The target was UPF0235 protein KKY_3248 from Devosiaceae, or possibly one domain of it.

Target sequence: MTGPTFYTLLADGARVGLRVTPNADANRIEGARIRADGACLLAVRVCAPPDKGAANTAVIALLAKALSLPKSALTLASGQTSRTKVILVRGEPGPLFSALESLAAR

Starting antibody Fv, numbered sequentially along each chain: VH: EVQLVQSGAEVKKPGESLKISCKGSGYTVTNNGIGWVRQMPGKGLEWMGFINLDNSYTNYAPSFQGQVTISADKSISTAYLQWSSLKASDTAMYYCARILGFSEDDKGFSWGQGTLVTVSS VL: DIQMTQSPSSLSASVGDRVTITCRASQSISNFLAWYQQKPGKAPKLLIYAANRLLSGVPSRFSGSGSGTDFTLTISSLQPEDFATYYCQQLFTYPRTFGQGTKVEIK

Predicted starting complex, target first:
Amino acid sequence: MTGPTFYTLLADGARVGLRVTPNADANRIEGARIRADGACLLAVRVCAPPDKGAANTAVIALLAKALSLPKSALTLASGQTSRTKVILVRGEPGPLFSALESLAAR
Amino acid sequence: EVQLVQSGAEVKKPGESLKISCKGSGYTVTNNGIGWVRQMPGKGLEWMGFINLDNSYTNYAPSFQGQVTISADKSISTAYLQWSSLKASDTAMYYCARILGFSEDDKGFSWGQGTLVTVSS
Amino acid sequence: DIQMTQSPSSLSASVGDRVTITCRASQSISNFLAWYQQKPGKAPKLLIYAANRLLSGVPSRFSGSGSGTDFTLTISSLQPEDFATYYCQQLFTYPRTFGQGTKVEIK
């Protein structure tokens, strides 16, 4: 183990922690970031504004594309109105591990 | 500590239906996946599939898809394995097991004691 | 499906011997591998997960190693209670396939 990570693998998926910047200049996943309190989150930027769930929809679309999964496999578990969000991802743990590790390095 | 207790041995004839159960107790936690494993007489272990008790999501190994039904009753922490029409080739020991999670705390992992199903004419 | 191949299928050994069982995956499974012990008439018991992590309560003479496709279970000094069948299982994808088993018998 090399330290904290932004995700937890489950038997049928993963729980993924995100730090979301809405109203950005691009939709982009920027890799894992460690906050001052030690929490590790995946940094994500979306053009969409934060209101009426537009940012949440954009985040799900961006993450689903990056993981090569349908949007229906992703569910917002917490952070509906917060920049810190948790997404539940359904999928096989091995392939998800590989994909999530590749996102951390960006 | 989690314990899995399975229903008792069954002696059946071909064509009969059967539903066997796996009840979890001592739950304080955690990963709510229950997997099913077949062991034919004198043979190795075969993965059949699993169910997530929290949301009833199921996954079947290809060779068991359409051959059995995996289900659960979350309110009593119980998973089920069911056949609509048994065959002699279904004679085997059937185990349930907690699906291994990937958390740092794996103290809840366990297997049920097994249910022997004998199907003969 | 990921095929898991164990070697050997069986072996004979004496109390005190060092025993090595190997398991090979048909594609990389990282460290997503578990080892189980099964005695006749009993449910399997988990010994090792994540390739090399020993479950609490399992004797320290058991160890696991490997990553990717090649994995090893080692018993450093075989004891009478270790005569059993051992299985590996990959946890990388579904179906979570098992190896065919390795029976360890008294010589």

All structures and changes in binding described here were predicted, not measured.

The first step, heavy Y57L, probably left recognition of the target intact, according to the model. In CDR-H2, the tyrosine had rested against target D12 and R90, whereas leucine touched only R90. The aromatic ring and its contact with D12 therefore seemed dispensable in this setting. With nothing gained, the starting design remained the current lead.

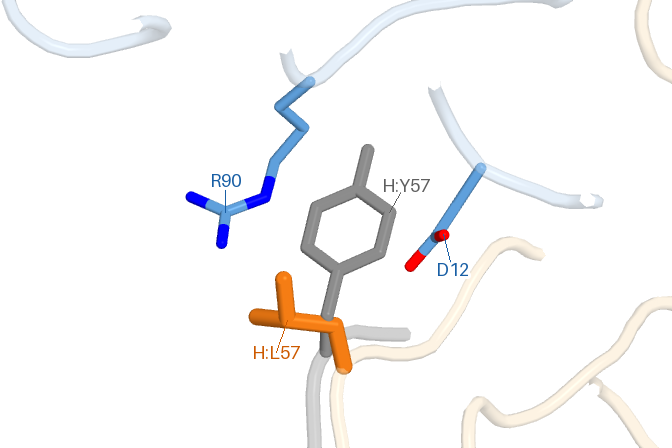
Heavy Y57L beside target D12 and R90, with the old side chain in gray, the new one in orange and the target's residues in blue. Dashes in these pictures mark polar contacts in a single prediction; the description keeps to bonds found in a majority of the models.

Together, heavy F50Y, Y57S and F102Q were predicted to hinder binding. Heavy F50 had lain against target D12, heavy Y57 against D12 and R90, and heavy F102, in CDR-H3, against the nonpolar L9 and P93. The variant could not be placed reliably on the target. All three substitutions made the binding surface more polar and two removed rings, so poorer hydrophobic packing was a plausible cause, though none could be blamed individually.

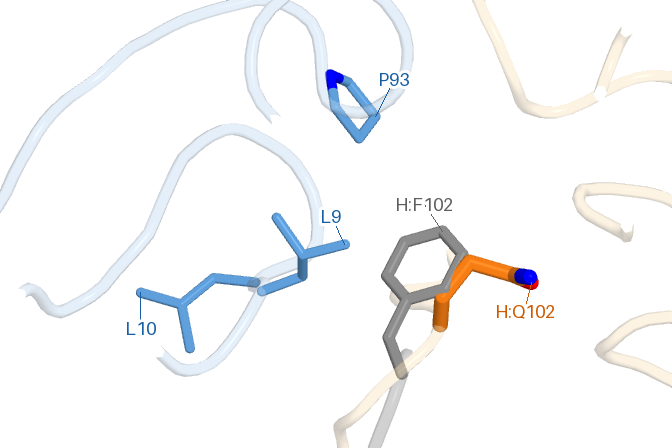
Heavy F102Q with target L9, L10 and P93.

The variant carrying light F32S, F92I and T93A looked, in the prediction, like a far worse binder than the current lead. Light F32, in CDR-L1, had covered target L9, G94 and F97. Light F92, in CDR-L3, had packed against target G94 and P95 while its backbone hydrogen-bonded to that of G94, and light T93 had only grazed target E92. No dependable pose emerged. Losing two rings from the largely nonpolar patch around the target's helix may have been responsible, but their separate contributions were unresolved.

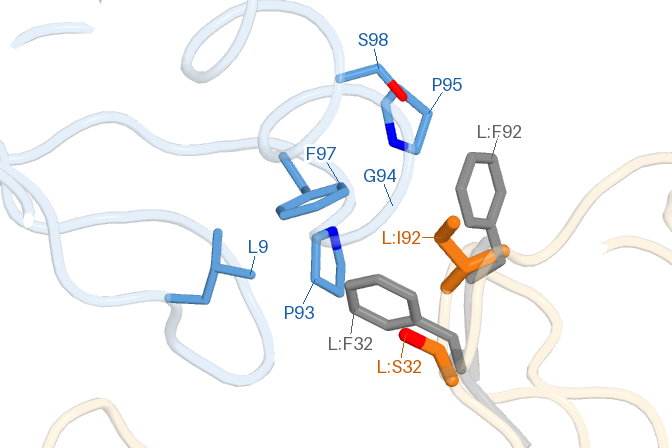
Light F92I and F32S, laid onto the earlier design's pose, with target L9, P93, G94, P95, F97 and S98.

Applied alone, light F92N yielded a far looser binder in the model, again with no trustworthy pose. Asparagine has the same backbone groups as phenylalanine, so the loss pointed to the side chain. Glycine and proline, as at target G94 and P95, offer a surface on which a flat ring can lie closely, and a small polar amide was presumably a poor replacement.

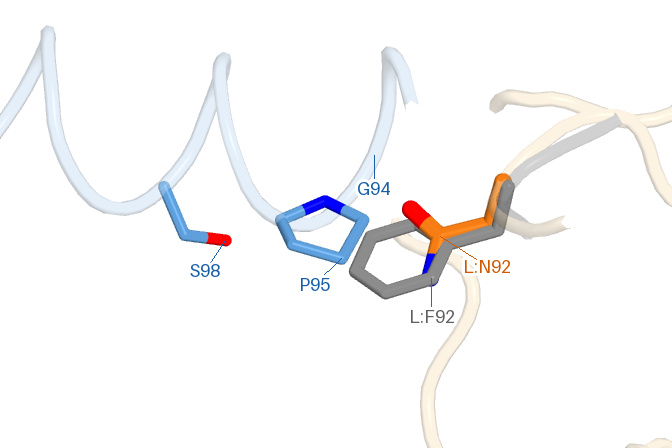
Light F92N, laid onto the earlier design's pose, with target G94, P95 and S98.

Per the model, light Y94S probably enhanced recognition of the target. This CDR-L3 tyrosine had packed against target A11 and hydrogen-bonded to its backbone. Serine instead engaged target E92 with two hydrogen bonds, one from its backbone and one from its side chain. Meanwhile, light T93 settled against E92, and light R96 took over the bond to the A11 backbone. The smaller residue apparently let the loop fit around the glutamate, whose carboxylate is a good acceptor for a hydroxyl. This variant became the current lead.

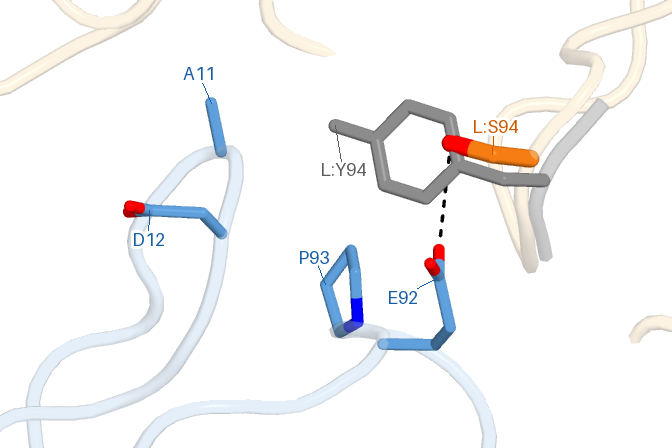
Light Y94S with target A11, D12, E92 and P93.

For this new lead, light S94M was predicted to hinder binding severely. Methionine preserved the backbone hydrogen bond to target E92, but its side chain merely packed against the glutamate. Exchanging a hydrogen-bond donor for nonpolar bulk beside a charged group probably accounted for the loss, and the serine was retained.

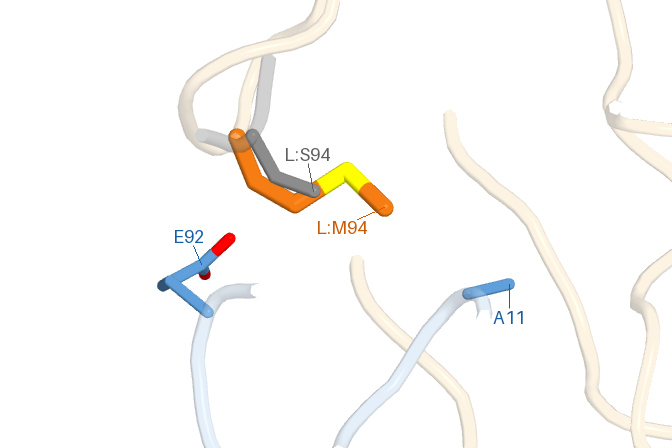
Light S94M with target A11 and E92.

The variant combining heavy Y57R with light F32S and L91F was computed to be a far worse binder than the current lead. Heavy Y57 had been touching target D12, light F32 had covered L9, G94 and F97, and light L91 had scarcely reached P93. The model found no convincing arrangement for the new complex. Light F32S had now appeared in two poorly performing combinations, which cast suspicion on the loss of that ring without isolating its effect.

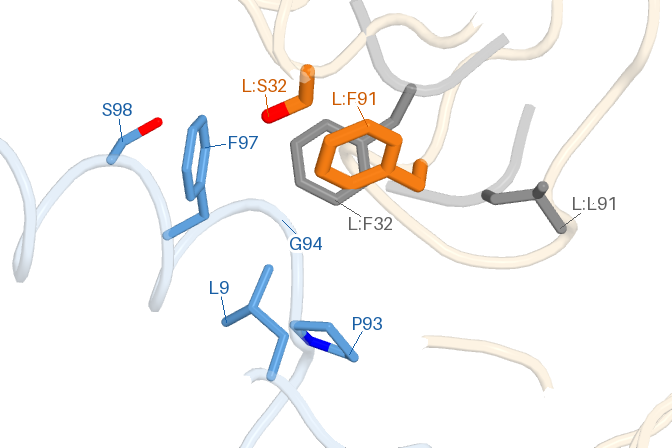
Light F32S and L91F with target L9, P93, G94, F97 and S98.

Light S94H, applied to the current lead, gave a much looser predicted binder. Like methionine, histidine kept the backbone bond to target E92 and packed against it without reproducing serine's side-chain bond. An imidazole can donate a hydrogen bond, so polarity alone was evidently insufficient. Taken together, tyrosine, methionine and histidine suggested that this position needed a donor short enough to meet the carboxylate at close range.

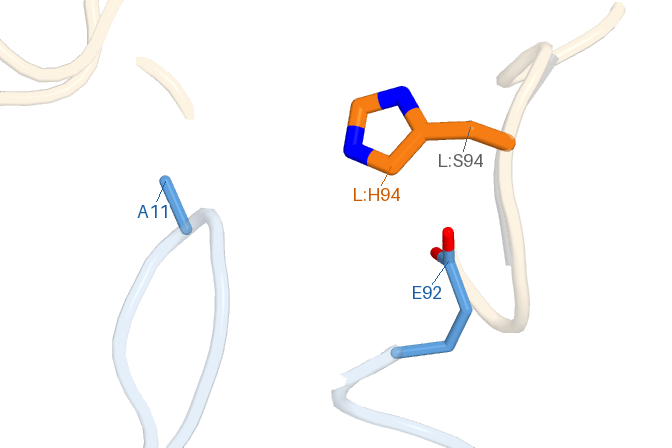
Light S94H with target A11 and E92.

In the model, heavy N32D with light L91A and T93D greatly impaired recognition of the target. Heavy N32 and light L91 had made only marginal contact with target A11 and P93, respectively, but light T93 had both packed against E92 and hydrogen-bonded to it. The variant's placement was uncertain. An aspartate beside that glutamate would be expected to repel it, although the other two substitutions might also have disturbed their loops.

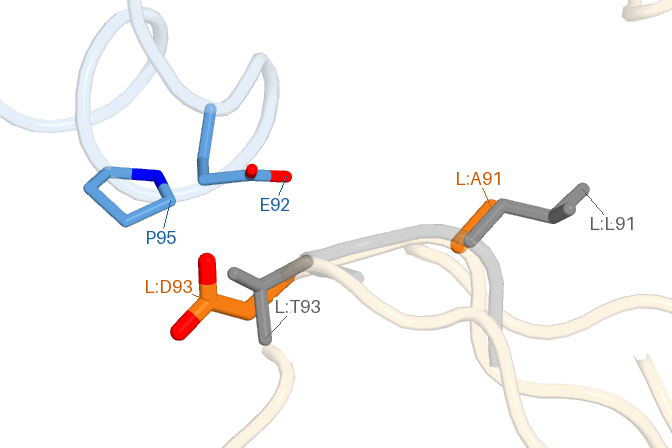
Light T93D and L91A, laid onto the earlier design's pose, with target E92 and P95.

Heavy Y57F and F102M, introduced with light F92N, were expected to hinder binding severely. In the current lead, heavy Y57 lay against target D12, heavy F102 against L9, L10 and P93, and light F92 against G94 and P95. No reliable pose remained for comparison. Because light F92N had already caused a large predicted loss by itself, it could have explained this result, leaving little to be learned about the two heavy substitutions.

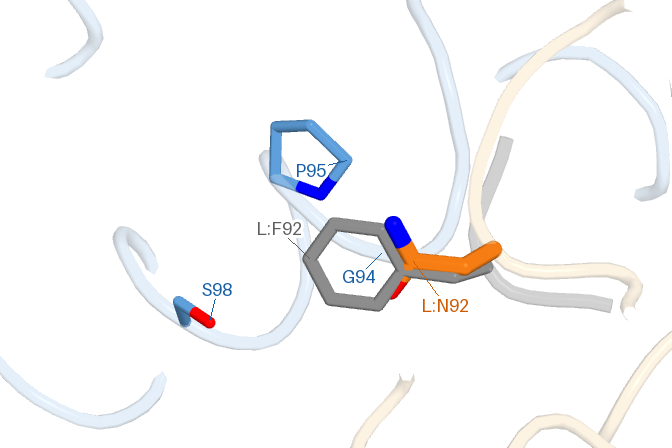
Light F92N with target G94, P95 and S98.

The heavy G33Y variant looked like a better binder than the current lead in the prediction. The CDR-H1 glycine had hardly touched target A11. Tyrosine packed against both A11 and D12 and hydrogen-bonded to D12, while heavy N52 lost its packing against that aspartate. The ring probably filled unused space beside this target loop and brought a donor to its exposed acid. The substitution was carried forward into a new lead.

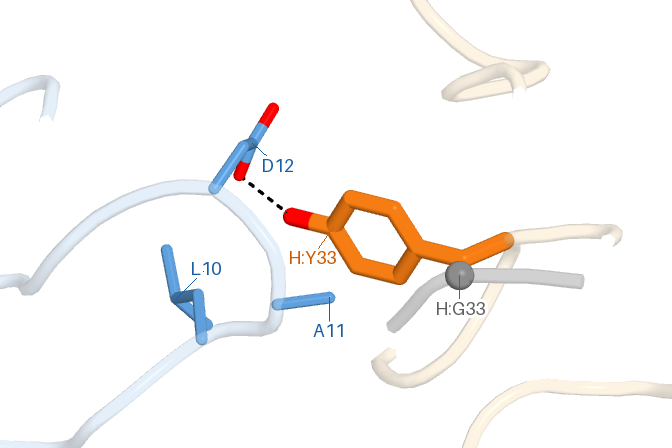
Heavy G33Y with target L10, A11 and D12.

Light F92G, applied to this binder, yielded a far looser one in the model. Its backbone hydrogen bond to target G94 survived, but the packing against G94 and P95 disappeared. That bond alone was thus apparently not enough. Glycine may also have made the loop more flexible, but the result agreed with that for asparagine in pointing to the ring.

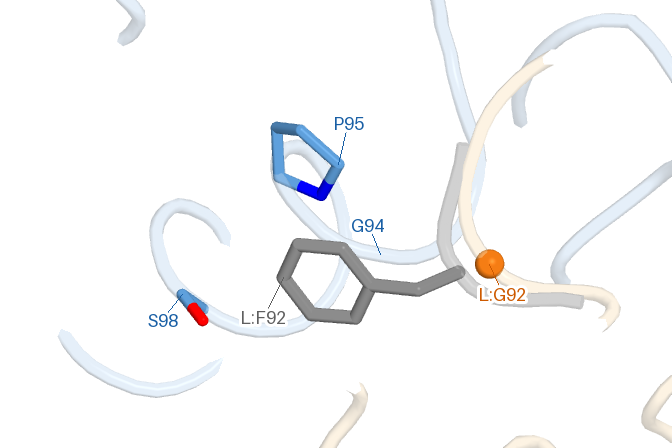
Light F92G with target G94, P95 and S98.

According to the model, heavy Y33K probably left recognition of the target unchanged. Lysine packed against target D12 and formed a salt bridge in place of tyrosine's hydrogen bond. However, the packing against A11 was lost, as was the contact between heavy Y57 and D12. The charge pair may have offset those losses, suggesting that reaching the aspartate with a complementary group mattered more than aromaticity. Tyrosine stayed in the current lead.

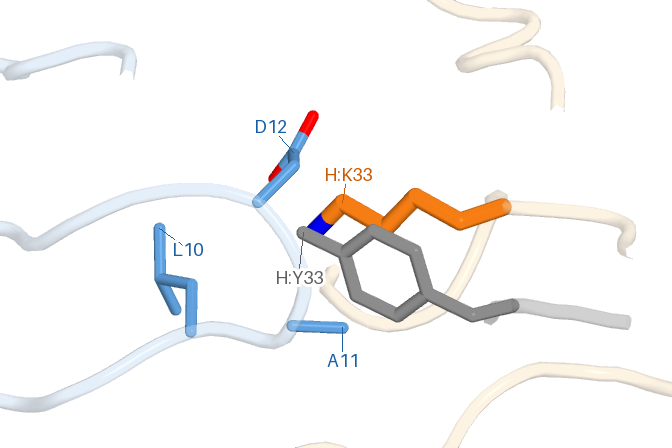
Heavy Y33K with target L10, A11 and D12.

Light F92Y was predicted to be binding-neutral. Tyrosine retained the backbone bond to target G94 and the packing against G94 and P95, consistent with a preference for a ring here. It added a hydrogen bond to target S98, while heavy I99 lost contact with A11. The new bond brought no net benefit, perhaps because of that loss or because water had served the serine equally well. Phenylalanine was kept.

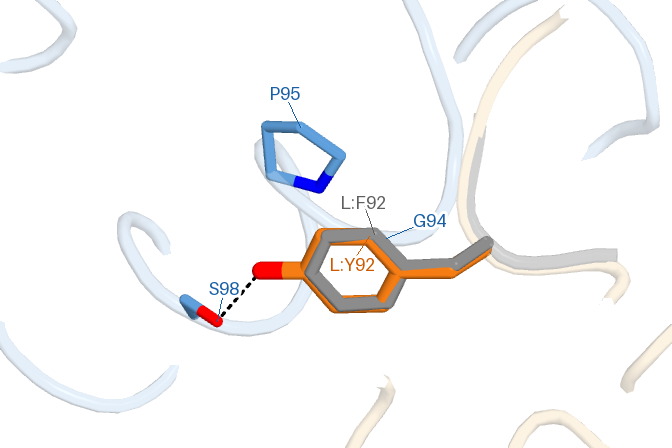
Light F92Y with target G94, P95 and S98.

The variant with heavy N55D and light N31K and L91F was modelled as a better binder than the current lead. In CDR-H2, heavy N55 had only brushed target R90, whereas aspartate formed a salt bridge with it, despite lying near the like charge of target D12. Light 31 made no persistent target contact before or after, and light 91 still only grazed P93. Elsewhere, heavy F102 lost its packing against target L10 and P93, and light R96 its bond to the A11 backbone. The salt bridge was the most visible explanation for the gain, but it was never tested alone. All three substitutions were carried forward.

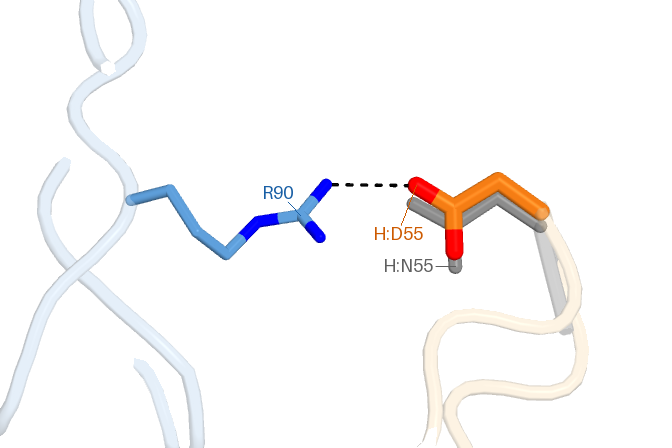
Heavy N55D with target R90.

This variant was the best design overall, carrying heavy G33Y and N55D with light N31K, Y94S and L91F. It had a confidently modelled interface and was predicted to bind far better than the starting design.

Final sequence: VH: EVQLVQSGAEVKKPGESLKISCKGSGYTVTNNYIGWVRQMPGKGLEWMGFINLDDSYTNYAPSFQGQVTISADKSISTAYLQWSSLKASDTAMYYCARILGFSEDDKGFSWGQGTLVTVSS VL: DIQMTQSPSSLSASVGDRVTITCRASQSISKFLAWYQQKPGKAPKLLIYAANRLLSGVPSRFSGSGSGTDFTLTISSLQPEDFATYYCQQFFTSPRTFGQGTKVEIK

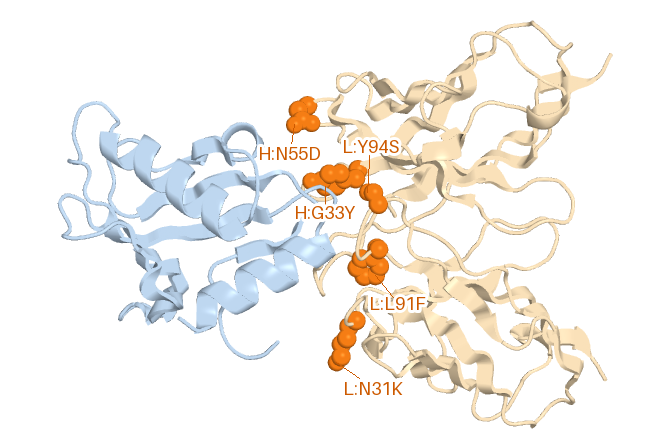
The final complex, with the target in pale blue, the binder in pale orange and the side chains that differ from the start as orange spheres.

Overall, the predictions favored aromatic cover for the target's nonpolar patch and well-placed polar partners for its charges. The clearest need was for phenylalanine or tyrosine at light 92, lying over target G94 and P95. Light F32 and heavy F102 completed the cover around target L9 and F97, although neither was varied alone. Target E92 was best served by the small hydroxyl of light S94, with light T93 alongside. Target D12 favored tyrosine or lysine at heavy 33, amid contacts from heavy F50, N52 and Y57, the last of which had tolerated leucine. Aspartate at heavy 55 appeared to suit target R90, on the evidence of one combination.

The predictions argued most firmly against small, nonaromatic residues at light 92 and bulky ones at light 94. More tentatively, they disfavored removing the ring at light 32, making several heavy-chain aromatic contacts more polar at once, or placing an acid at light 93 beside target E92.